A leucine in the last helix of the target, a bacterial MIP18 family-like domain-containing protein, sat at the center of this site, with a tryptophan and a proline nearby and acidic residues along one edge.

Target sequence: MMKEKIIEQLRYVIDPELGINVVDLGLIYDININEGNVFILMTLTTPGCPLHDSIVGGVKRALADIEGIKDIDVQITWNPPWTPERMSDEALRQLGHR

Starting minibinder, 86 residues: GAEYRELDPADQEIAREALQALLRGGPLATVDFLVAMIEAFERSARSGRRVFEAMLRLARRRGVSPSLLEEAERLYRMLRRRAARR

At the start, Val31, Leu34, Val35 and Ile38 of binder helix 3 gathered around that leucine, target Leu95. Binder helix 5 laid Leu75 and Met78 across target Pro84, Glu85 and Leu92, while its arginines paired with target Glu85 and Asp89. Every structure and every change in binding described here was computed, and none was checked by measurement.

All replacements were in the binder. Each mutant was compared with the template, meaning the best design up to that point.

### Mutant 1: positions 32 and 39

Versus the starting design, p.Asp32Phe/p.Glu39Arg was predicted to bind better. Neither helix 3 position kept a steady contact with the target before or after, so the contacts did not explain the gain. Removing negative charge may have helped against a site with acidic residues of its own. This mutant became the template.

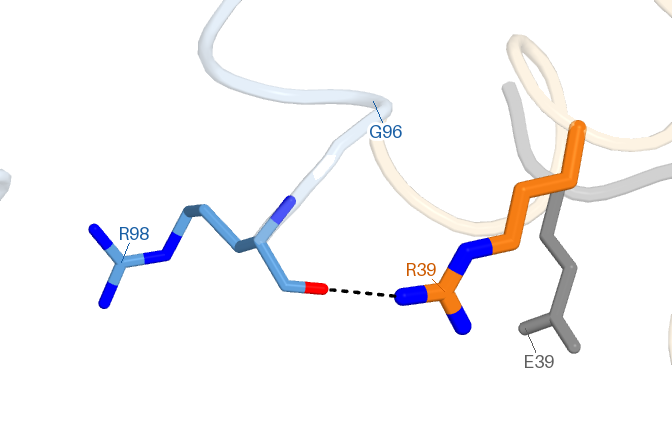
The p.Glu39Arg replacement with target Gly96 and Arg98, showing the old side chain in gray, the new one in orange and target residues in blue. These views use one predicted model apiece and draw its polar contacts as dashes; the description keeps to bonds found in a majority of the models.

### Mutant 2: positions 34 and 79

For p.Leu34Ile/p.Leu79Phe, the predicted strength of binding shrank sharply. Binder Leu34 had rested against target Leu92 and Leu95, whereas Leu79 in binder helix 5 had no lasting partner. The mutant could not be placed reliably on the target. Isoleucine branches closer to the backbone than leucine and may have fitted poorly, but the bulky phenylalanine could also have been responsible.

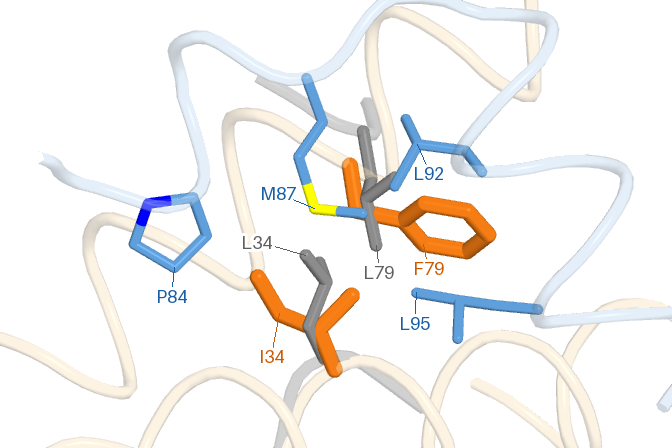
The p.Leu34Ile/p.Leu79Phe pair with target Pro84, Met87, Leu92 and Leu95.

### Mutant 3: position 78

When the binder underwent p.Met78Arg, its complex was expected to form about as readily as before. The arginine kept methionine's contact with target Leu92, and added a salt bridge to target Asp89 and hydrogen bonds to the backbone of target Glu85 and Met87. The cost of stripping water from a charged group may have cancelled those gains. The template kept methionine.

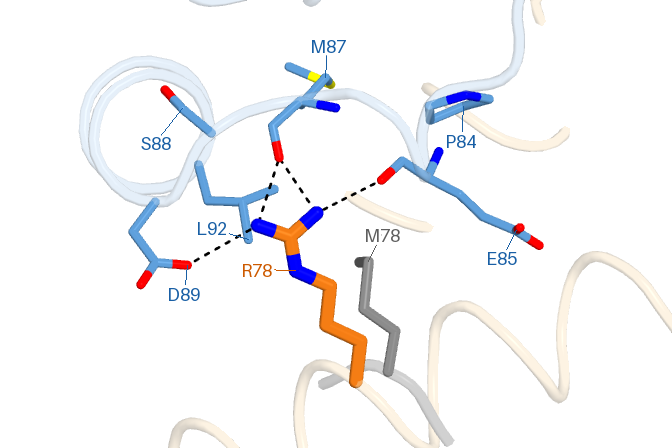
The p.Met78Arg replacement with target Glu85, Met87, Asp89 and Leu92.

### Mutant 4: positions 31 and 74

Taken as a whole, p.Val31Met/p.Arg74His was predicted to hold the target less tightly than the template. Methionine touched target Trp82 and Leu95 just as valine had. In binder helix 5, the shorter, mostly neutral histidine gave up arginine's salt bridge to target Glu85. That was a plausible cause, although this pair alone could not establish it.

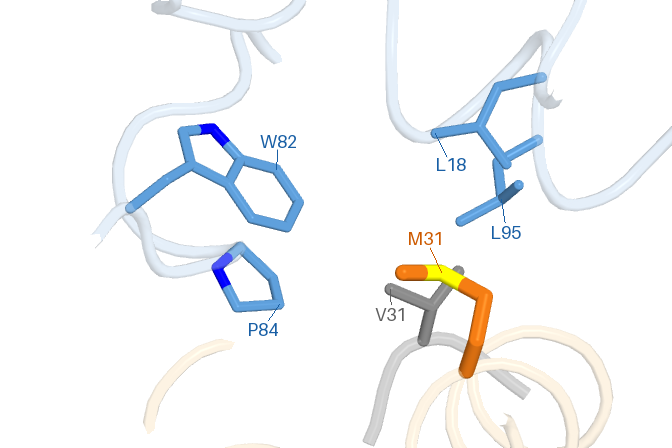
The p.Val31Met replacement with target Leu18, Trp82, Pro84 and Leu95.

### Mutant 5: positions 27 and 28

Bottom line on p.Pro27Ala/p.Leu28Val: much poorer predicted binding. Both original residues lay in the binder loop before helix 3 and leaned on target Thr46. No trustworthy model of the new complex emerged. Proline stiffens a loop and leucine reaches farther than valine, so the pair may have cost both shape and reach.

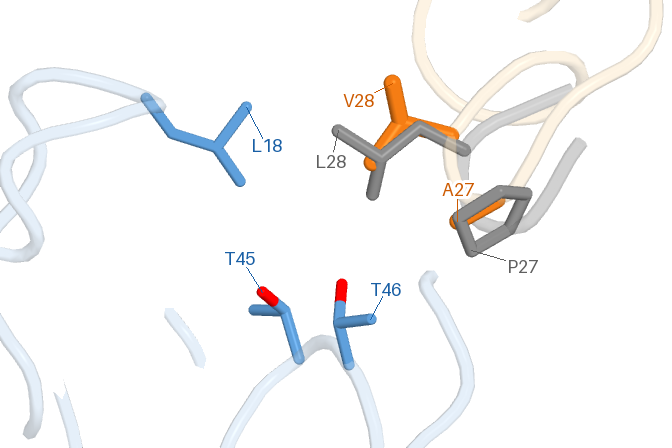
The p.Pro27Ala/p.Leu28Val pair with target Leu18, Thr45 and Thr46.

### Mutant 6: positions 28 and 31

Versus the template, p.Leu28Tyr/p.Val31Trp was predicted to bind far worse. Binder Leu28 had met target Thr46, and binder Val31 had nestled against target Trp82 and Leu95. Large, rigid rings may have overfilled those spaces. The mutant's placement was too uncertain to show a clash or to single out either replacement.

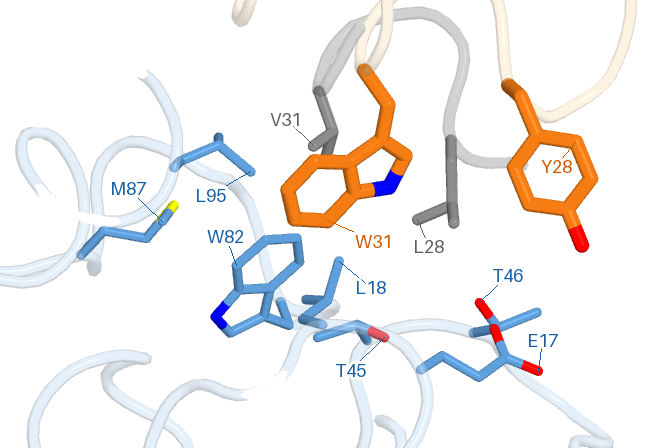
The p.Leu28Tyr/p.Val31Trp pair with target Leu18, Thr46, Trp82 and Leu95.

### Mutant 7: positions 34 and 56

For p.Leu34Arg/p.Leu56Gln, computed binding strength fell steeply, and no dependable binding arrangement was found. Arginine brought a charge to the spot where binder Leu34 had met target Leu92 and Leu95, which offer no countercharge. Leu56 in binder helix 4 had no stable target contact, but a polar glutamine there could have unsettled the binder's own fold.

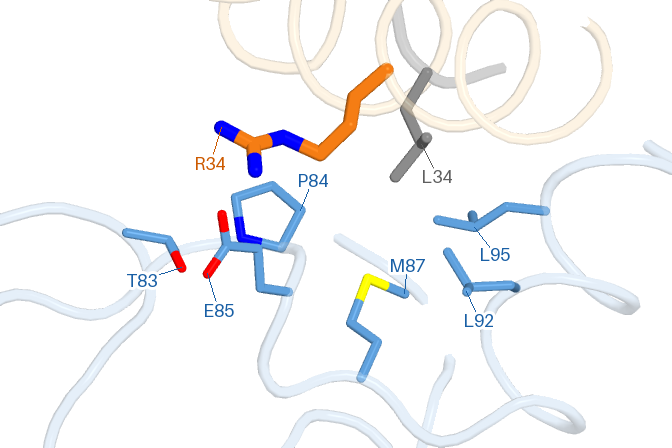
The p.Leu34Arg replacement with target Pro84, Met87, Leu92 and Leu95.

### Mutant 8: positions 35 and 38

With p.Val35Asn/p.Ile38Met in the binder, the complex was expected to form far less readily. Both original helix 3 residues had covered target Leu95, and the isoleucine also reached target Gly96. The new contacts could not be modelled with confidence. Asparagine is short, polar and a poor helix former, while methionine is floppier than isoleucine, so either might have loosened that cover.

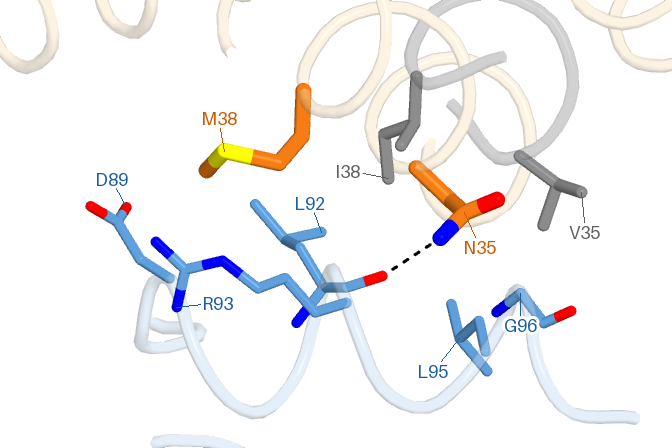
The p.Val35Asn/p.Ile38Met pair with target Leu92, Leu95 and Gly96.

### Mutant 9: position 31

Taken alone, p.Val31Met was predicted to bind about as tightly as the template, and valine stayed. Methionine preserved the contacts with target Trp82 and Leu95, although the binder loop let go of target Thr46 and binder Leu34 traded target Leu92 for Pro84. The same shifts had occurred in mutant 4, which pointed to p.Arg74His as the likely source of that loss.

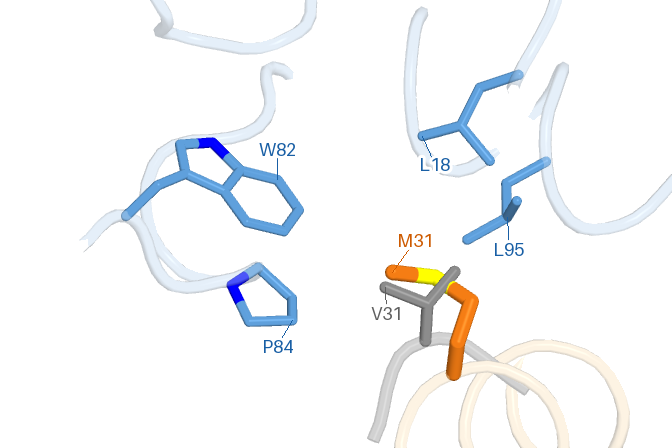
The single p.Val31Met replacement with target Leu18, Trp82, Pro84 and Leu95.

### Mutant 10: position 35

Bottom line on p.Val35Arg: greatly improved predicted binding. Arginine lay against target Leu95 as valine had, and one helical turn away, binder Arg39 gained a hydrogen bond to the backbone of target Gly96. The long hydrocarbon stem of the new side chain probably covered the leucine while its charged tip stayed in water. This mutant became the template.

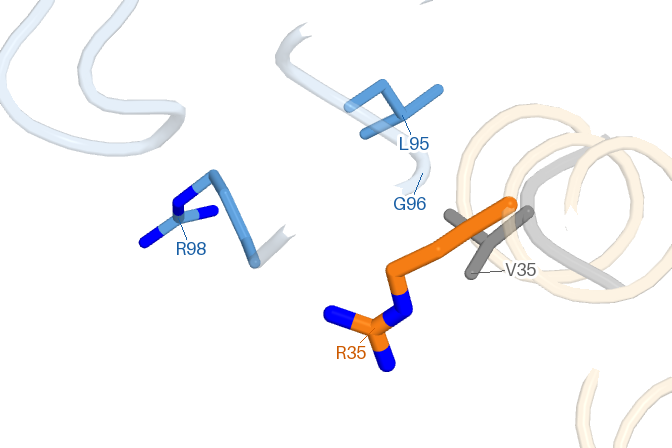
The p.Val35Arg replacement with target Leu95, Gly96 and Arg98.

### Mutant 11: positions 31 and 38

Versus the new template, p.Val31Phe/p.Ile38Lys was computed to bind far worse. Binder Val31 had by now been contacting target Leu18, Trp82, Pro84 and Leu95; phenylalanine lost the tryptophan and proline and picked up target Met87. Lysine dropped isoleucine's contact with target Leu92, and binder Arg39 lost its hydrogen bonds to the backbone of target Gly96 and Arg98. Added bulk, added charge or both may have unseated helix 3.

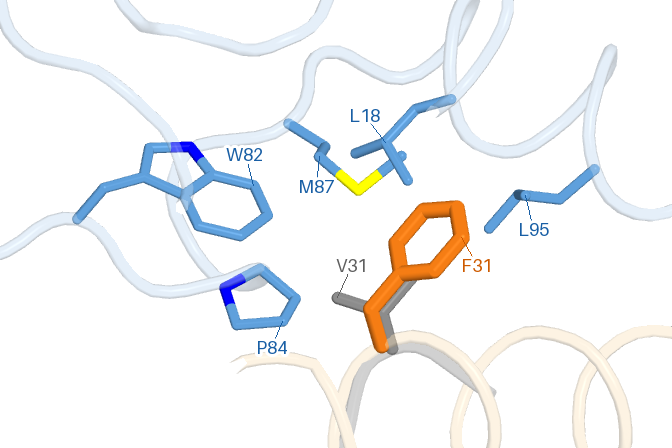
The p.Val31Phe replacement with target Leu18, Trp82, Pro84, Met87 and Leu95.

### Mutant 12: position 74

For p.Arg74Trp, the predicted strength of binding shrank. The salt bridge to target Glu85 disappeared, and tryptophan, for all its surface, found no steady partner. Together with the earlier histidine, this suggested that the position's value lay in a positive charge able to reach the glutamate.

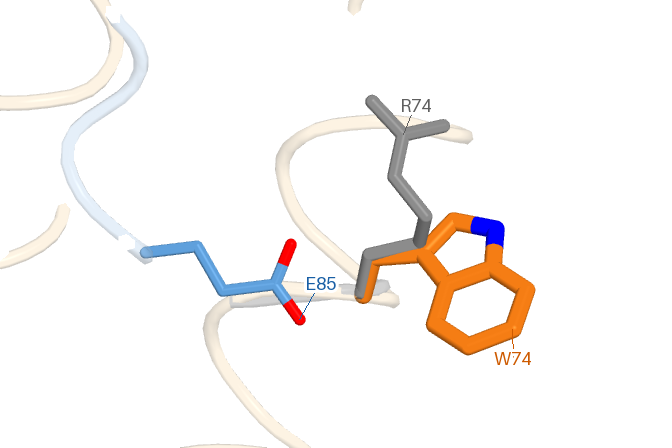
The p.Arg74Trp replacement with target Glu85.

### Mutant 13: positions 31 and 34

When the binder underwent p.Val31Ala/p.Leu34Phe, its complex was predicted to form much less readily. The original pair had spanned the target's hydrophobic patch from Leu18 and Trp82 to Leu92 and Leu95, whereas the mutant had no convincing docked position. Shrinking one side chain while enlarging its neighbor may have left a gap beside a bump.

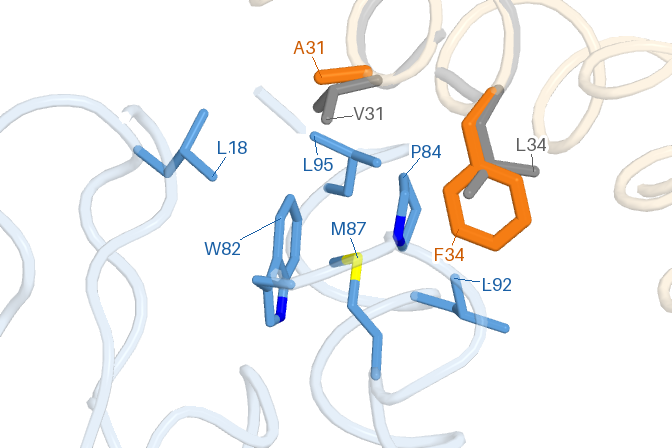
The p.Val31Ala/p.Leu34Phe mutant laid onto the template's pose, with target Leu18, Trp82, Leu92 and Leu95.

### Mutant 14: positions 16 and 79

Taken together, p.Arg16Glu/p.Leu79Glu was expected to bind more tightly than the template. Position 16 in binder helix 2 had no steady target contact in either form, and binder Leu79 had only grazed target Leu92, a touch the glutamate did not keep. The contacts offered no explanation, though better charge balance on an arginine-rich binder was one possibility. Both replacements were carried into the template.

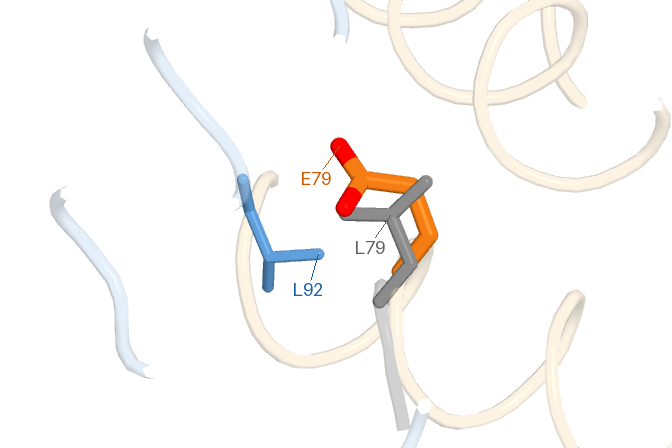
The p.Leu79Glu replacement with target Leu92.

### Mutant 15: position 82

Bottom line on p.Arg82Thr: far poorer predicted binding. This arginine in binder helix 5 had both paired with target Asp89 and lain against target Leu92. Threonine, short and uncharged, merely brushed them. Binder Arg85 picked up a salt bridge to the same aspartate, but that apparently could not replace the combination of charge and packing.

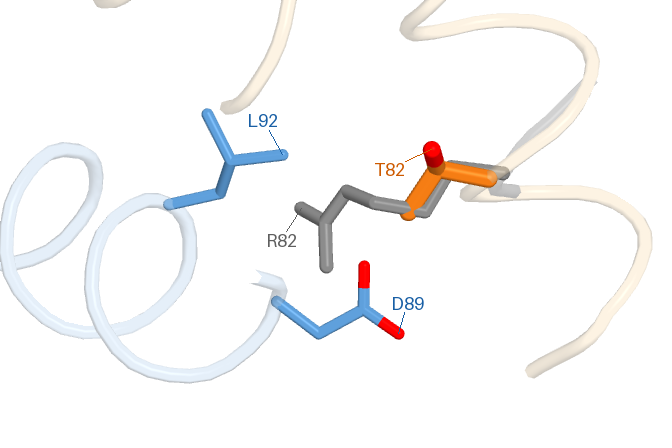
The p.Arg82Thr replacement with target Asp89 and Leu92.

### Mutant 16: positions 35 and 82

Versus the template, p.Arg35Lys/p.Arg82Lys was predicted to bind far worse. Binder Lys82 retained the contacts with target Asp89 and Leu92, and binder Lys35 still met target Leu95, even adding a hydrogen bond to the backbone of target Arg98. However, binder Arg39 lost its bonds to target Gly96 and Arg98. Charge alone seemed insufficient, and arginine's broad, flat tip may have mattered at either position or both.

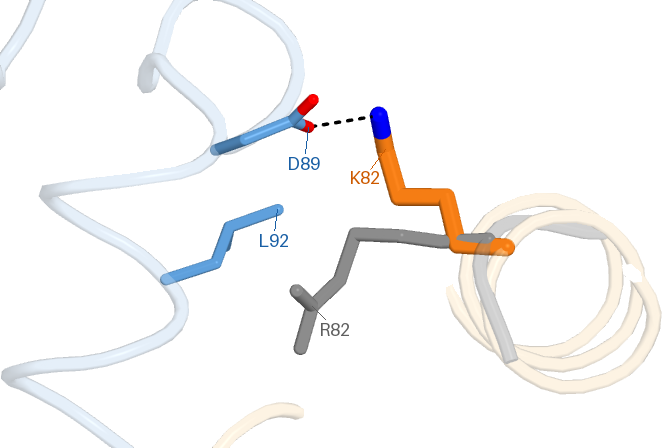
The p.Arg82Lys replacement with target Asp89 and Leu92.

### Mutant 17: positions 42 and 75

For p.Glu42Gln/p.Leu75Lys, modelled binding strength dropped a long way. Binder position 42 only skimmed the target, at His97 before and Gly96 after. Binder Leu75 had covered target Pro84 and Glu85, but lysine kept just the proline and formed no salt bridge. Binder Leu34 also lost target Leu92, and binder Ile38 lost target Leu95, suggesting that the disturbance spread into the hydrophobic center.

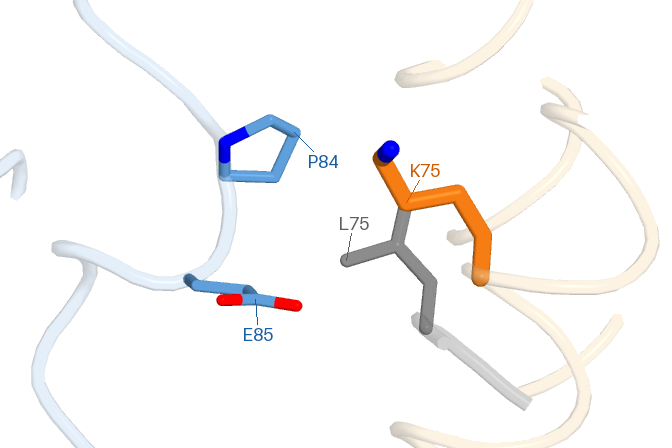
The p.Leu75Lys replacement with target Pro84 and Glu85.

### Mutant 18: positions 28 and 39

With p.Leu28Met/p.Arg39Ala in the binder, the complex was expected to form less readily. Binder Leu28 had been resting on target Glu17 in this template, and methionine went to target Leu18 instead. Alanine could not make arginine's hydrogen bonds to the backbone of target Gly96 and Arg98. Their loss was a reasonable explanation, though the loop replacement could have contributed.

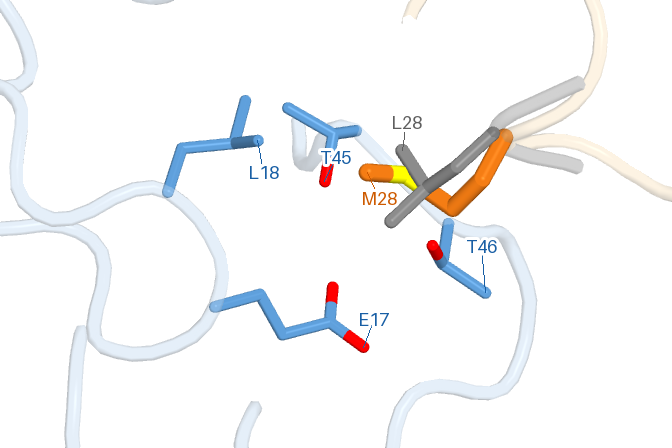
The p.Leu28Met replacement with target Glu17, Leu18, Thr45 and Thr46.

### The best design and what the target favored

Mutant 14 ranked highest, with far better predicted binding than the start and a confidently modelled interface. It carried p.Arg16Glu/p.Asp32Phe/p.Val35Arg/p.Glu39Arg/p.Leu79Glu.

Final sequence: GAEYRELDPADQEIAEEALQALLRGGPLATVFFLRAMIRAFERSARSGRRVFEAMLRLARRRGVSPSLLEEAERLYRMERRRAARR

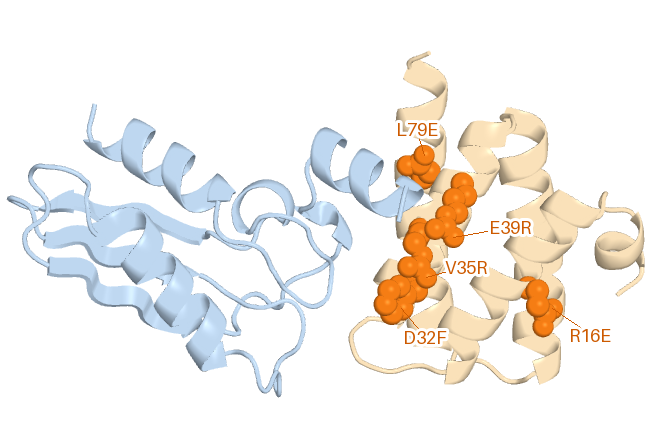
The whole final complex, with the target in pale blue, the binder in pale orange and side chains that differ from the start as orange spheres.

The predictions favored a snug aliphatic center, with binder Val31, Leu34 and Ile38 around target Leu95 and its hydrophobic neighbors. Binder Leu75 covered target Pro84, and binder Pro27 and Leu28 met the target's loops. Most of that evidence came from paired replacements, so it supported the cluster more firmly than any one member. Methionine was tolerated at binder position 31, as was arginine in place of Met78.

Around that center, the predictions favored arginines: binder Arg35 over target Leu95, binder Arg39 at the target's C-terminal backbone, binder Arg74 opposite target Glu85, and binder Arg82 across target Asp89 and Leu92. Single replacements backed positions 35, 74 and 82 directly.

On the same computed evidence, the binder changes to avoid were uncharged residues at 74 or 82 and lysines at 35 and 82 together. Combinations that put aromatic rings at 31 or 34, or a positive charge at 34, 38 or 75, were also strongly disfavored.